# Substitutions in an antibody Fv against an Aspergillus AA1-like protein

The target was the AA1-like domain-containing protein from Aspergillus subgen. Nidulantes.

Target sequence (residues unprefixed): MKCFTVLSATILAIASSASAELGFALGPLTVQTLTESKTARTDFTVRDLDHGGTTTCSTAWIIGDLDNPSPWYECNDTSFQFRFPAGIADVEQYALEITRTTDAGTVIGDANLDSHGEDPAYVCQSPGETPGTDTECKVVRGGVVASPI

Starting Fv (heavy chain H: and light chain L:, each numbered sequentially): VH: DVQLQESGPSLVKPSQTLSLTCSVTGDSITFGVISWIRKFPGNRLEYMGYVSYDGYTSYNPSLKSRISITRDTSKNQYYLDLNSVTTEDTATYYCANDDLDYWGQGTLVTVSA VL: DIVLTQSPATLSVTPGNSVSLSCRASQSVFDFLHWYQQKSHESPRLLIKYASTLESGIPSRFSGSGSGTDFTLSINSVETEDFGMYFCQQDFENSVTFGGGTKLEIK

The two are predicted to dock like this:
């Protein structure tokens, strides 16, 4: 007497399994304006919440000269780039776009930095903490998320 | 180095205002934000709020009706006022910087009749 | 309100053994989760920022992991100086809350 088993798996489960695009965590983040040179600079850390990876990003400009929109700047990891899509005429209020290109594709996220809202995470100080600065702004708690667009 | 130190009364009666001072000293570093945190008996920590150099404030919603955080930039001092205290406000009170990586030593405030 | 639940409440360990402490958030805080140590009669000390970044001056036996809602602090080969309270703290969006703490004590 022989038993053989025919395995037939016809159960089709529709599984909703997608990683939601989360975007980019920003922080630490600083912006400084410098009195003697009449320049500004930004320095910040970006963490890719979807694909992993961390980089630092920075740029400097002459106050009054930054294009609107700005060019895309490369971060230290060149798969990351950032820009100011509406320029940065006011260091206390501006938009920031982040992009990351990997084998999985390209993600773009955006954030608004505004020191004047209720309970702001982005705060500014005049004079700055760093000697020689007019205004220093920073994200003071954990960070900001640049949400996918 | 940056140093923070809390000062104020150690005993406050119910219904009074608890008033504390954070004195900031150290190198030429100017703080952007000073936060207040308290630790209750039983080791529960509660973030109370902050004040920025330019006067922006953010308060824990549970305290918003009775808390005020202010600063005097000429003295490099930061103030906590908590109105209408009860015995449940008995705690050790700390001030800290924006990253919460420099803390004062803390001051115990007892609210008792 | 983002509630952080730490477990266990108390953890007894023999020095030289390794331990893991849990922090669970009531909603996603992404990686905006930080770990503190507080010894008796001392102020809290930052150990780990952004879930996994070791603070300068903290021994490498400390490490952090996790994202979203589930986070772990690990201490490899616990030393006698490590006994005390451990707190997680989140600051996602202008919100700051602390966990209830885990007491690490000698077995």
């Amino acid at each position: 007497m022989k038993c053989f088993t025919v395995l037939s798996a016809t159960i089709l489960a529709i599984a909703s399994s997608a990683s939601a695009e989360l975007g980019f965590a920003l922080g630490p983040l600083t912006v400084q304006t410098l009195t003697e040179s009449k320049t500004a600079r930004t320095d910040f850390t970006v963490r890719d919440l979807d694909h992993g990876g961390t980089t630092t990003c920075s740029t400097a400009w002459i106050i009054g000269d930054l294009d609107n929109p700005s060019p895309w700047y490369e971060c230290n990891d060149t798969s990351f780039q950032f820009r100011f899509p509406a320029g940065i005429a006011d260091v206390e209020q501006y938009a920031l776009e982040i992009t990351r290109t990997t084998d999985a594709g390209t993600v773009i996220g955006d954030a608004n930095l505004d020191s004047h809202g209720e309970d702001p995470a982005y705060v500014c100080q005049s004079p700055g903490e760093t000697p020689g600065t007019d205004t220093e702004c920073k994200v003071v708690r954990g960070g900001v998320v640049a949400s996918p667009i | 180095d940056v140093q923070l130190q809390e000062s104020g009364p150690s005993l406050v009666k119910p219904s009074q205002t608890l008033s504390l001072t954070c004195s900031v000293t150290g190198d030429s570093i100017t703080f952007g934000v000073i936060s207040w945190i308290r630790k209750f008996p039983g080791n529960r920590l509660e973030y109370m709020g902050y004040v920025s150099y330019d006067g922006y404030t953010s308060y824990n919603p549970s305290l918003k009706s009775r808390i005020s955080i202010t600063r005097d930039t000429s003295k490099n001092q930061y103030y906590l006022d908590l109105n209408s205290v009860t015995t449940e406000d008995t705690a050790t009170y700390y001030c800290a910087n924006d990253d919460l990586d420099y803390w004062g030593q803390g001051t115990l405030v007892t609210v008792s009749a | 309100d983002i509630v952080l639940t730490q477990s266990p409440a108390t953890l007894s360990v023999t020095p030289g053994n390794s331990v893991s402490l849990s922090c669970r958030a009531s909603q996603s805080v992404f990686d905006f989760l930080h770990w503190y140590q507080q010894k008796s009669h001392e102020s809290p000390r930052l150990l780990i920022k952004y879930a996994s970044t070791l603070e300068s001056g903290i021994p490498s036996r400390f490490s952090g992991s996790g994202s979203g809602t589930d986070f772990t602090l690990s201490i490899n080969s616990v030393e006698t100086e490590d006994f005390g309270m451990y707190f997680c703290q989140q600051d996602f969006e202008n919100s700051v809350t602390f966990g209830g703490g885990t007491k690490l004590e000698i077995k």

All structures and binding outcomes here are computer predictions, not measurements.

## Design 1: H:F31->Q / L:D91->Q

H:F31 grazed target Q125 and E129, while L:D91 lay against R141 and hydrogen-bonded to the G142 backbone. The pair was predicted to be neutral. H:Q31 brushed E129, and L:Q91 contacted R141 and G142 without the hydrogen bond, suggesting that bond was dispensable. The starting Fv remained the baseline.

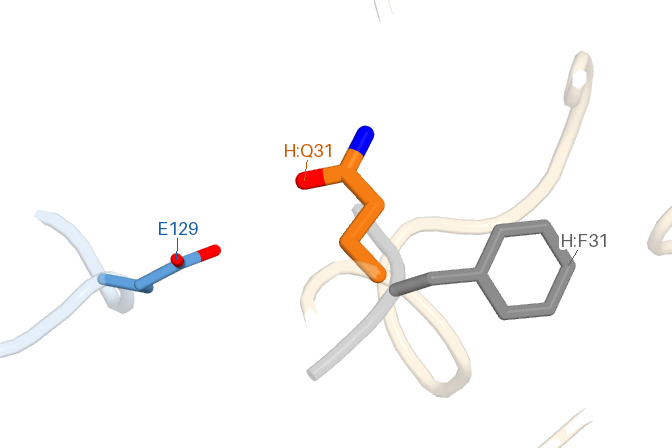
H:F31->Q near E129, with the old side chain gray, the new one orange and target residues blue. Here and below, any dashes link polar atoms that lie close in one sampled model; the text goes by what most predictions agree on, which may be fewer bonds.

## Design 2: H:G32->F

H:G32 made only glancing contact with Q125. Phenylalanine was predicted to boost binding, and this became the baseline. The ring settled against V123, Q125, E129, E136, C137 and K138, probably burying surface that glycine had left uncovered.

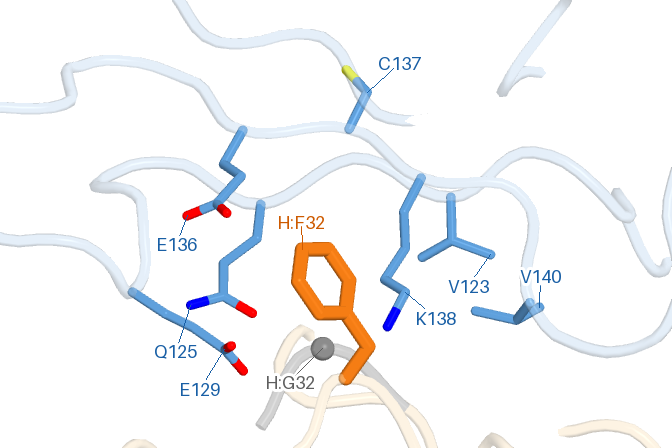
H:G32->F among V123, Q125, E129, E136, C137, K138 and V140.

## Design 3: L:F30->V / L:F32->T

L:F30 rested on L22, L49 and V145, and L:F32 covered A25, G142, G143, V144 and V145. Predicted affinity decreased sharply, so the baseline stood. No reliable pose emerged. The smaller side chains plausibly could not cover this largely nonpolar patch, though their separate effects were unknown.

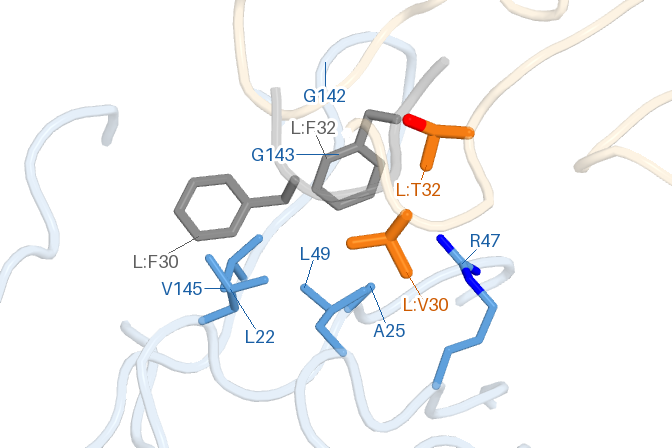
L:F30->V / L:F32->T with L22, A25, L49, G142, G143 and V145.

## Design 4: H:T30->N / H:F32->G

H:T30 brushed E129, and H:F32 occupied the patch around V123 and K138. The modelled interface deteriorated, and both substitutions were dropped. Neither new residue held a steady contact. Neighboring H:F31 picked up Q125 and K138, but apparently could not replace the ring whose value design 2 had shown.

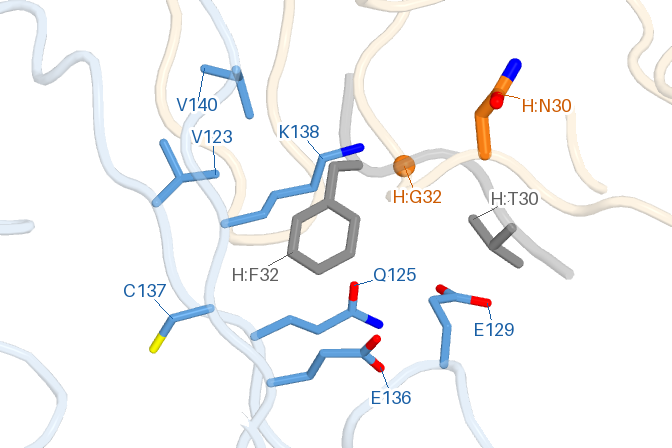
H:T30->N / H:F32->G near V123, Q125, E129 and K138.

## Design 5: L:D31->W

L:D31 lay against R47 and L49, forming a salt bridge with R47. Tryptophan was computed to be unfavorable and was rejected. It contacted A25 and R47 and hydrogen-bonded to the G27 backbone, but this likely failed to repay the lost charge pair and the neighboring phenylalanines' lost contacts with L22 and V145.

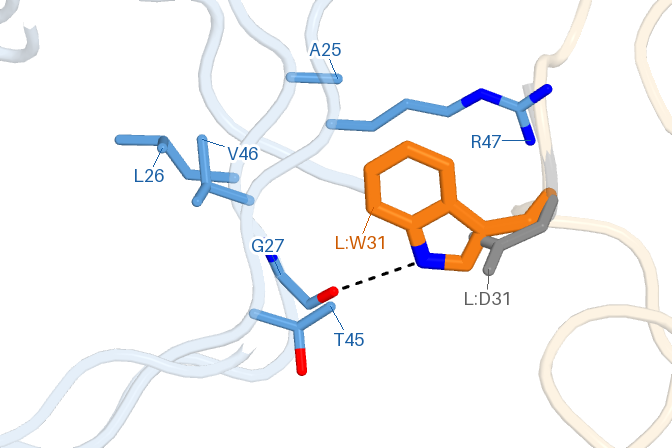
L:D31->W beside A25, G27 and R47.

## Design 6: H:T57->K

H:T57 had no lasting contact with the target. Predicted affinity hardly moved, and threonine stayed. Lysine found no partner either, which probably explained the indifference.

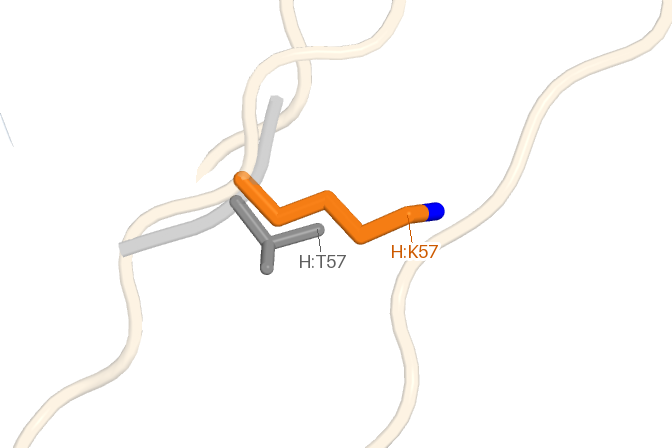
H:T57->K, with no target residue close enough to draw.

## Design 7: H:F32->H / L:D31->G

H:F32 spanned the V123 and K138 patch, while L:D31 paired with R47. Together the substitutions were predicted to diminish binding greatly, and neither was kept. Histidine retained only K138, and glycine scarcely reached R47 and L49. Lost packing and the lost salt bridge could both have contributed.

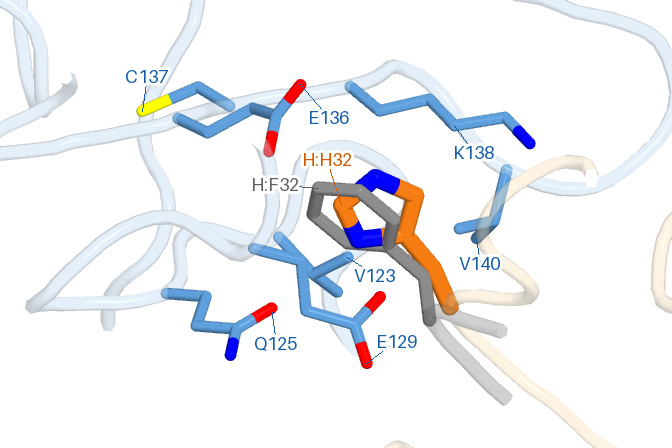
H:F32->H near V123, Q125, E129 and K138.

## Design 8: H:V33->L / H:Y56->R

In the baseline, H:V33 just reached V140 and H:Y56 had no stable partner. The modelled interface improved, making this the new baseline. Leucine packed against V140, plausibly because its longer side chain closed a gap. Arginine contacted P120 and hydrogen-bonded to the S115 and G117 backbones. This design alone could not apportion the gain.

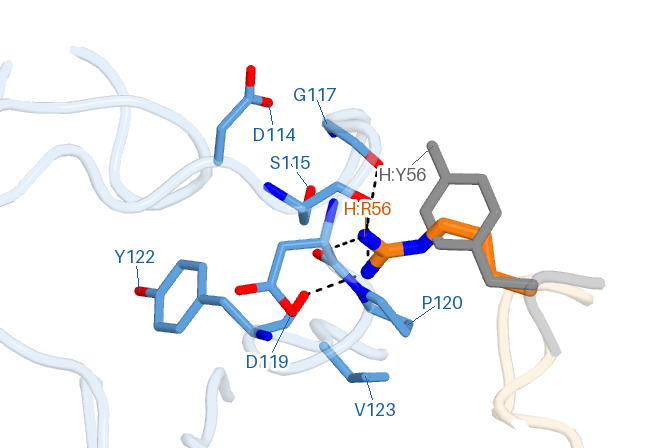
H:Y56->R near S115, G117 and P120.

## Design 9: H:S52->T / L:F30->Y

H:S52 lacked a steady contact, and L:F30 now rested only on L49. The combination was predicted to be beneficial and was carried forward as the baseline. Threonine skimmed V123 and Q125, while tyrosine covered both L49 and V145. Elsewhere, H:Y50 gained contact with V140 and H:D54 hydrogen-bonded to the S126 backbone. A closer overall fit may have helped, but neither substitution was tested alone.

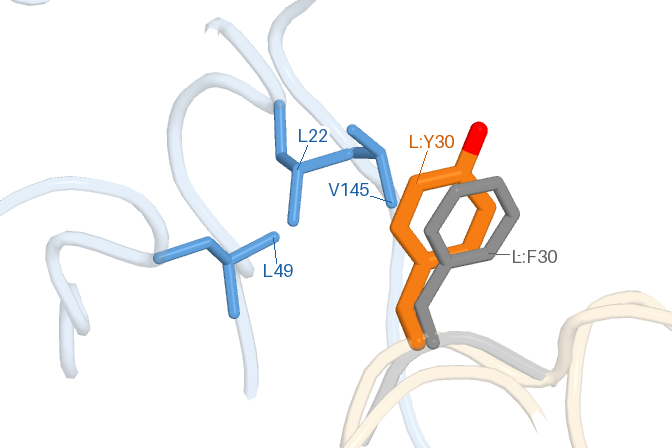
L:F30->Y beside L22, L49 and V145.

## Design 10: H:R56->Y

H:R56 now hydrogen-bonded to the C124 backbone. Restoring tyrosine was predicted to be neutral, so arginine remained. The ring only grazed D119, P120 and V123. Arginine therefore seemed unnecessary here, hinting that H:L33 had supplied more of the gain in design 8.

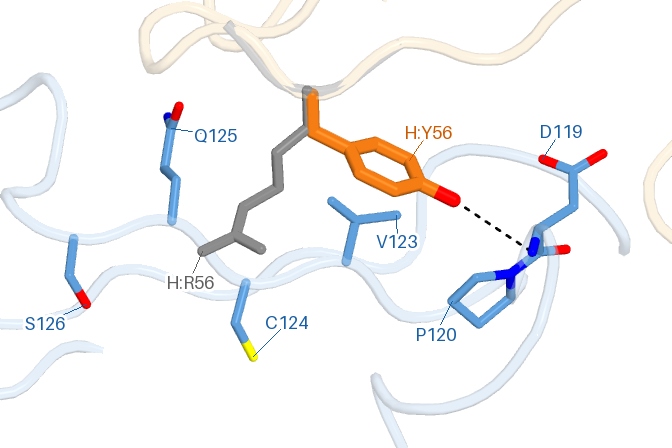
H:R56->Y near D119, P120, V123 and C124.

## Design 11: H:Y50->S / H:Y53->I

H:Y50 leaned on V140, while H:Y53 contacted E129 and hydrogen-bonded through its backbone to Q125. Predicted affinity decreased, and both tyrosines were retained. Serine hydrogen-bonded to R141 and isoleucine touched Q125, but H:F32 and H:D54 lost backbone hydrogen bonds. Removing the rings may have unsettled the loops along Q125.

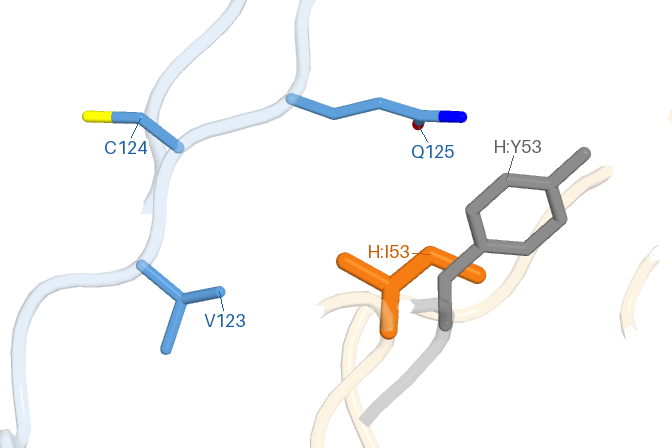
H:Y53->I beside V123, C124 and Q125.

## Design 12: L:F32->I / L:V96->T

L:F32 covered A25, G142, G143 and V145, and L:V96 lay against R141. The pair was computed to be highly unfavorable and was discarded. Threonine hydrogen-bonded to R141, but isoleucine left the patch and merely brushed R47, and the pose shifted. A flat ring probably suited this glycine-rich surface better than a branched chain, although the substitution was not isolated.

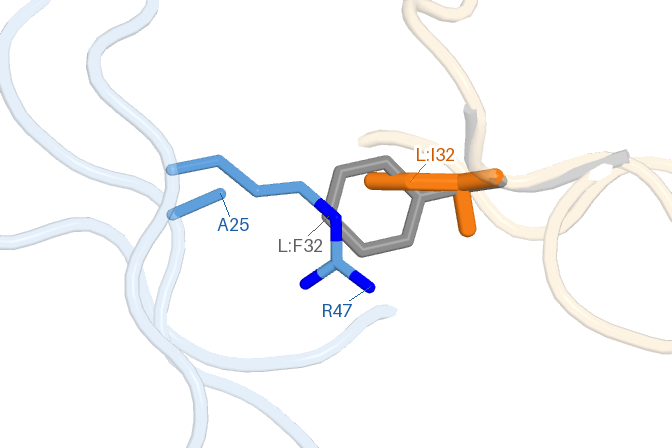
L:F32->I near A25 and R47.

## Design 13: H:L33->R

H:L33 sat against V140. Arginine was predicted to be deleterious, leaving the baseline unchanged. It still reached V140 but also pressed against target R141, where like charges probably repelled. H:F32 also lost its backbone hydrogen bonds to Q125 and E129.

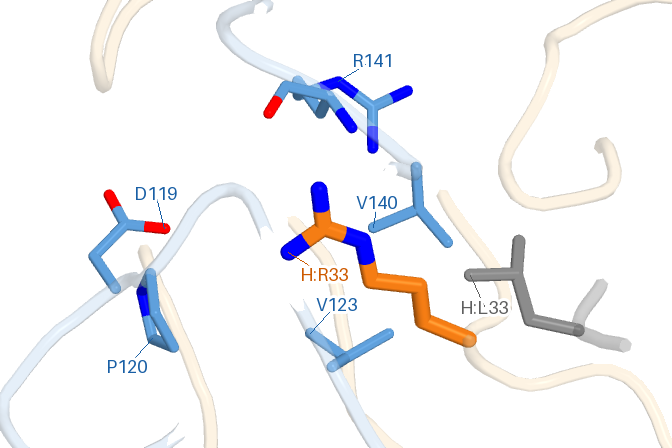
H:L33->R beside V140 and R141.

## Design 14: H:F32->T / L:N94->Y

H:F32's patch now included V140, and its backbone bonded to Q125 and E129. L:N94 contacted D119 and made a backbone hydrogen bond to R141. The modelled interface deteriorated severely, and neither substitution was adopted. Tyrosine preserved asparagine's contacts, whereas threonine packed only on V123 and K138 and hydrogen-bonded to E129. The missing ring was the likelier cause, though the pairing left this uncertain.

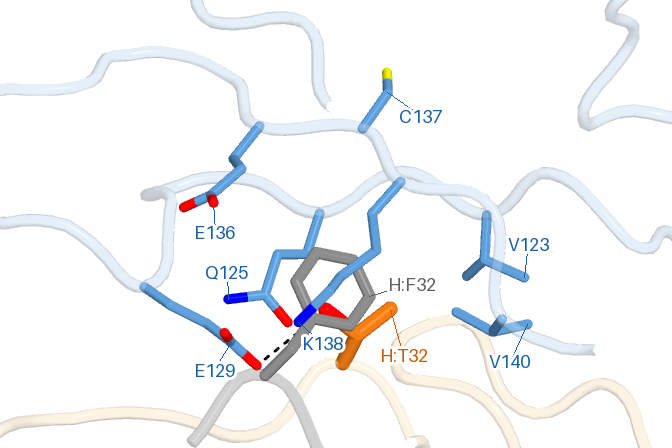
H:F32->T among V123, Q125, E129 and K138.

## Design 15: H:R56->K

H:R56 donated a hydrogen bond to the C124 backbone. Lysine left predicted affinity essentially unchanged and was not adopted. It made the same bond, but since tyrosine had fared similarly without it, the position seemed simply tolerant.

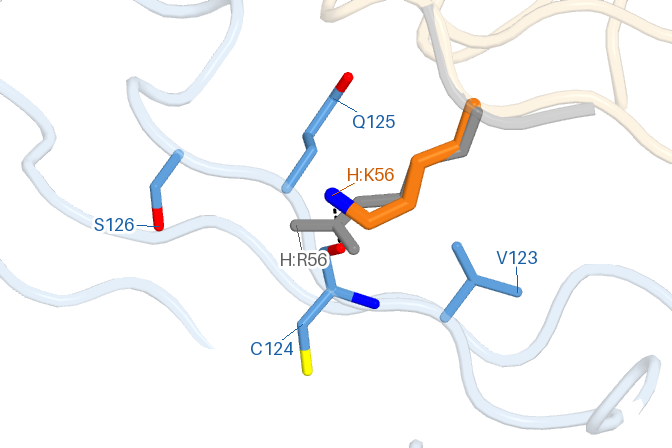
H:R56->K near V123, C124, Q125 and S126.

## Design 16: H:F31->L

H:F31 made only light contact with E129. The substitution was predicted to be neutral, and the baseline held. Leucine skimmed the same residue, as glutamine had, suggesting a peripheral position.

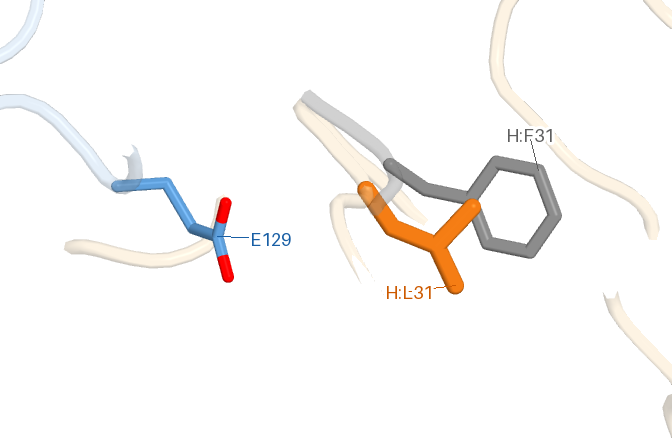
H:F31->L near E129.

## Design 17: L:D31->N

L:D31 still touched L49 and formed its salt bridge with R47. Asparagine was predicted to diminish binding strongly and was rejected. It touched R47 but lost both the salt bridge and L49. Since the two side chains are similar in size, charge was the likely difference. Tryptophan's milder penalty on an earlier baseline may have reflected its compensating contacts.

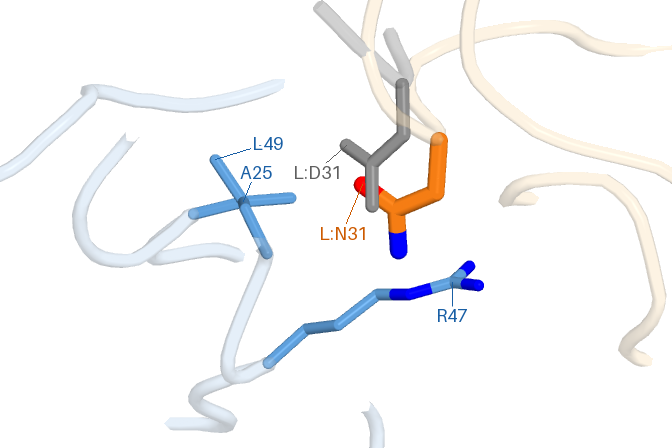
L:D31->N beside A25, R47 and L49.

## The final design

Design 9 was the best overall, with predicted binding far better than at the start. It carried H:G32->F / H:V33->L / H:S52->T / H:Y56->R / L:F30->Y.

Final sequence: VH: DVQLQESGPSLVKPSQTLSLTCSVTGDSITFFLISWIRKFPGNRLEYMGYVTYDGRTSYNPSLKSRISITRDTSKNQYYLDLNSVTTEDTATYYCANDDLDYWGQGTLVTVSA VL: DIVLTQSPATLSVTPGNSVSLSCRASQSVYDFLHWYQQKSHESPRLLIKYASTLESGIPSRFSGSGSGTDFTLSINSVETEDFGMYFCQQDFENSVTFGGGTKLEIK

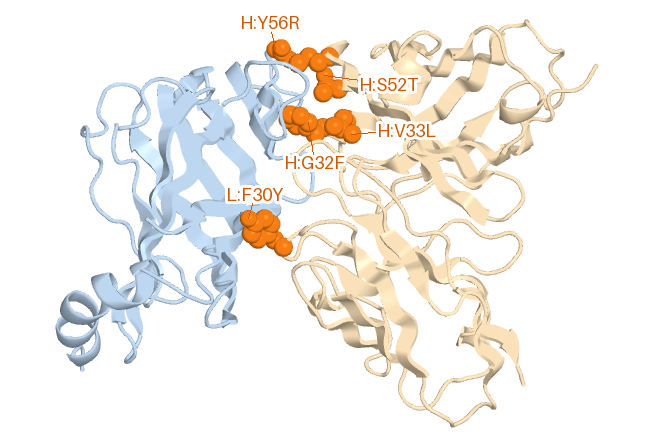
The final complex, with the target pale blue, the binder pale orange and side chains differing from the start as orange spheres.

## What the predictions favored for this target

The clearest preferences were phenylalanine at H:32, covering the surface from V123 and Q125 to K138 and V140, and a negatively charged aspartate at L:31, facing R47. Both were supported by single substitutions.

The predictions also favored nonpolar leucine at H:33 against V140, and aromatic rings at L:30 and L:32 over L49, A25, G142, G143 and V145. Tyrosines at H:50 and H:53 appeared worth keeping. The evidence for these rings came only from paired substitutions.

The final model also had salt bridges from H:D98 and H:D99 to K138 and from H:K64 to E118, none of them tested. H:31, H:56, H:57 and L:91 tolerated the replacements tried.

The predictions argued against removing the charge at L:31, placing a positive charge at H:33 beside R141, or trading the interface rings for smaller side chains, even ones that offered a new hydrogen bond.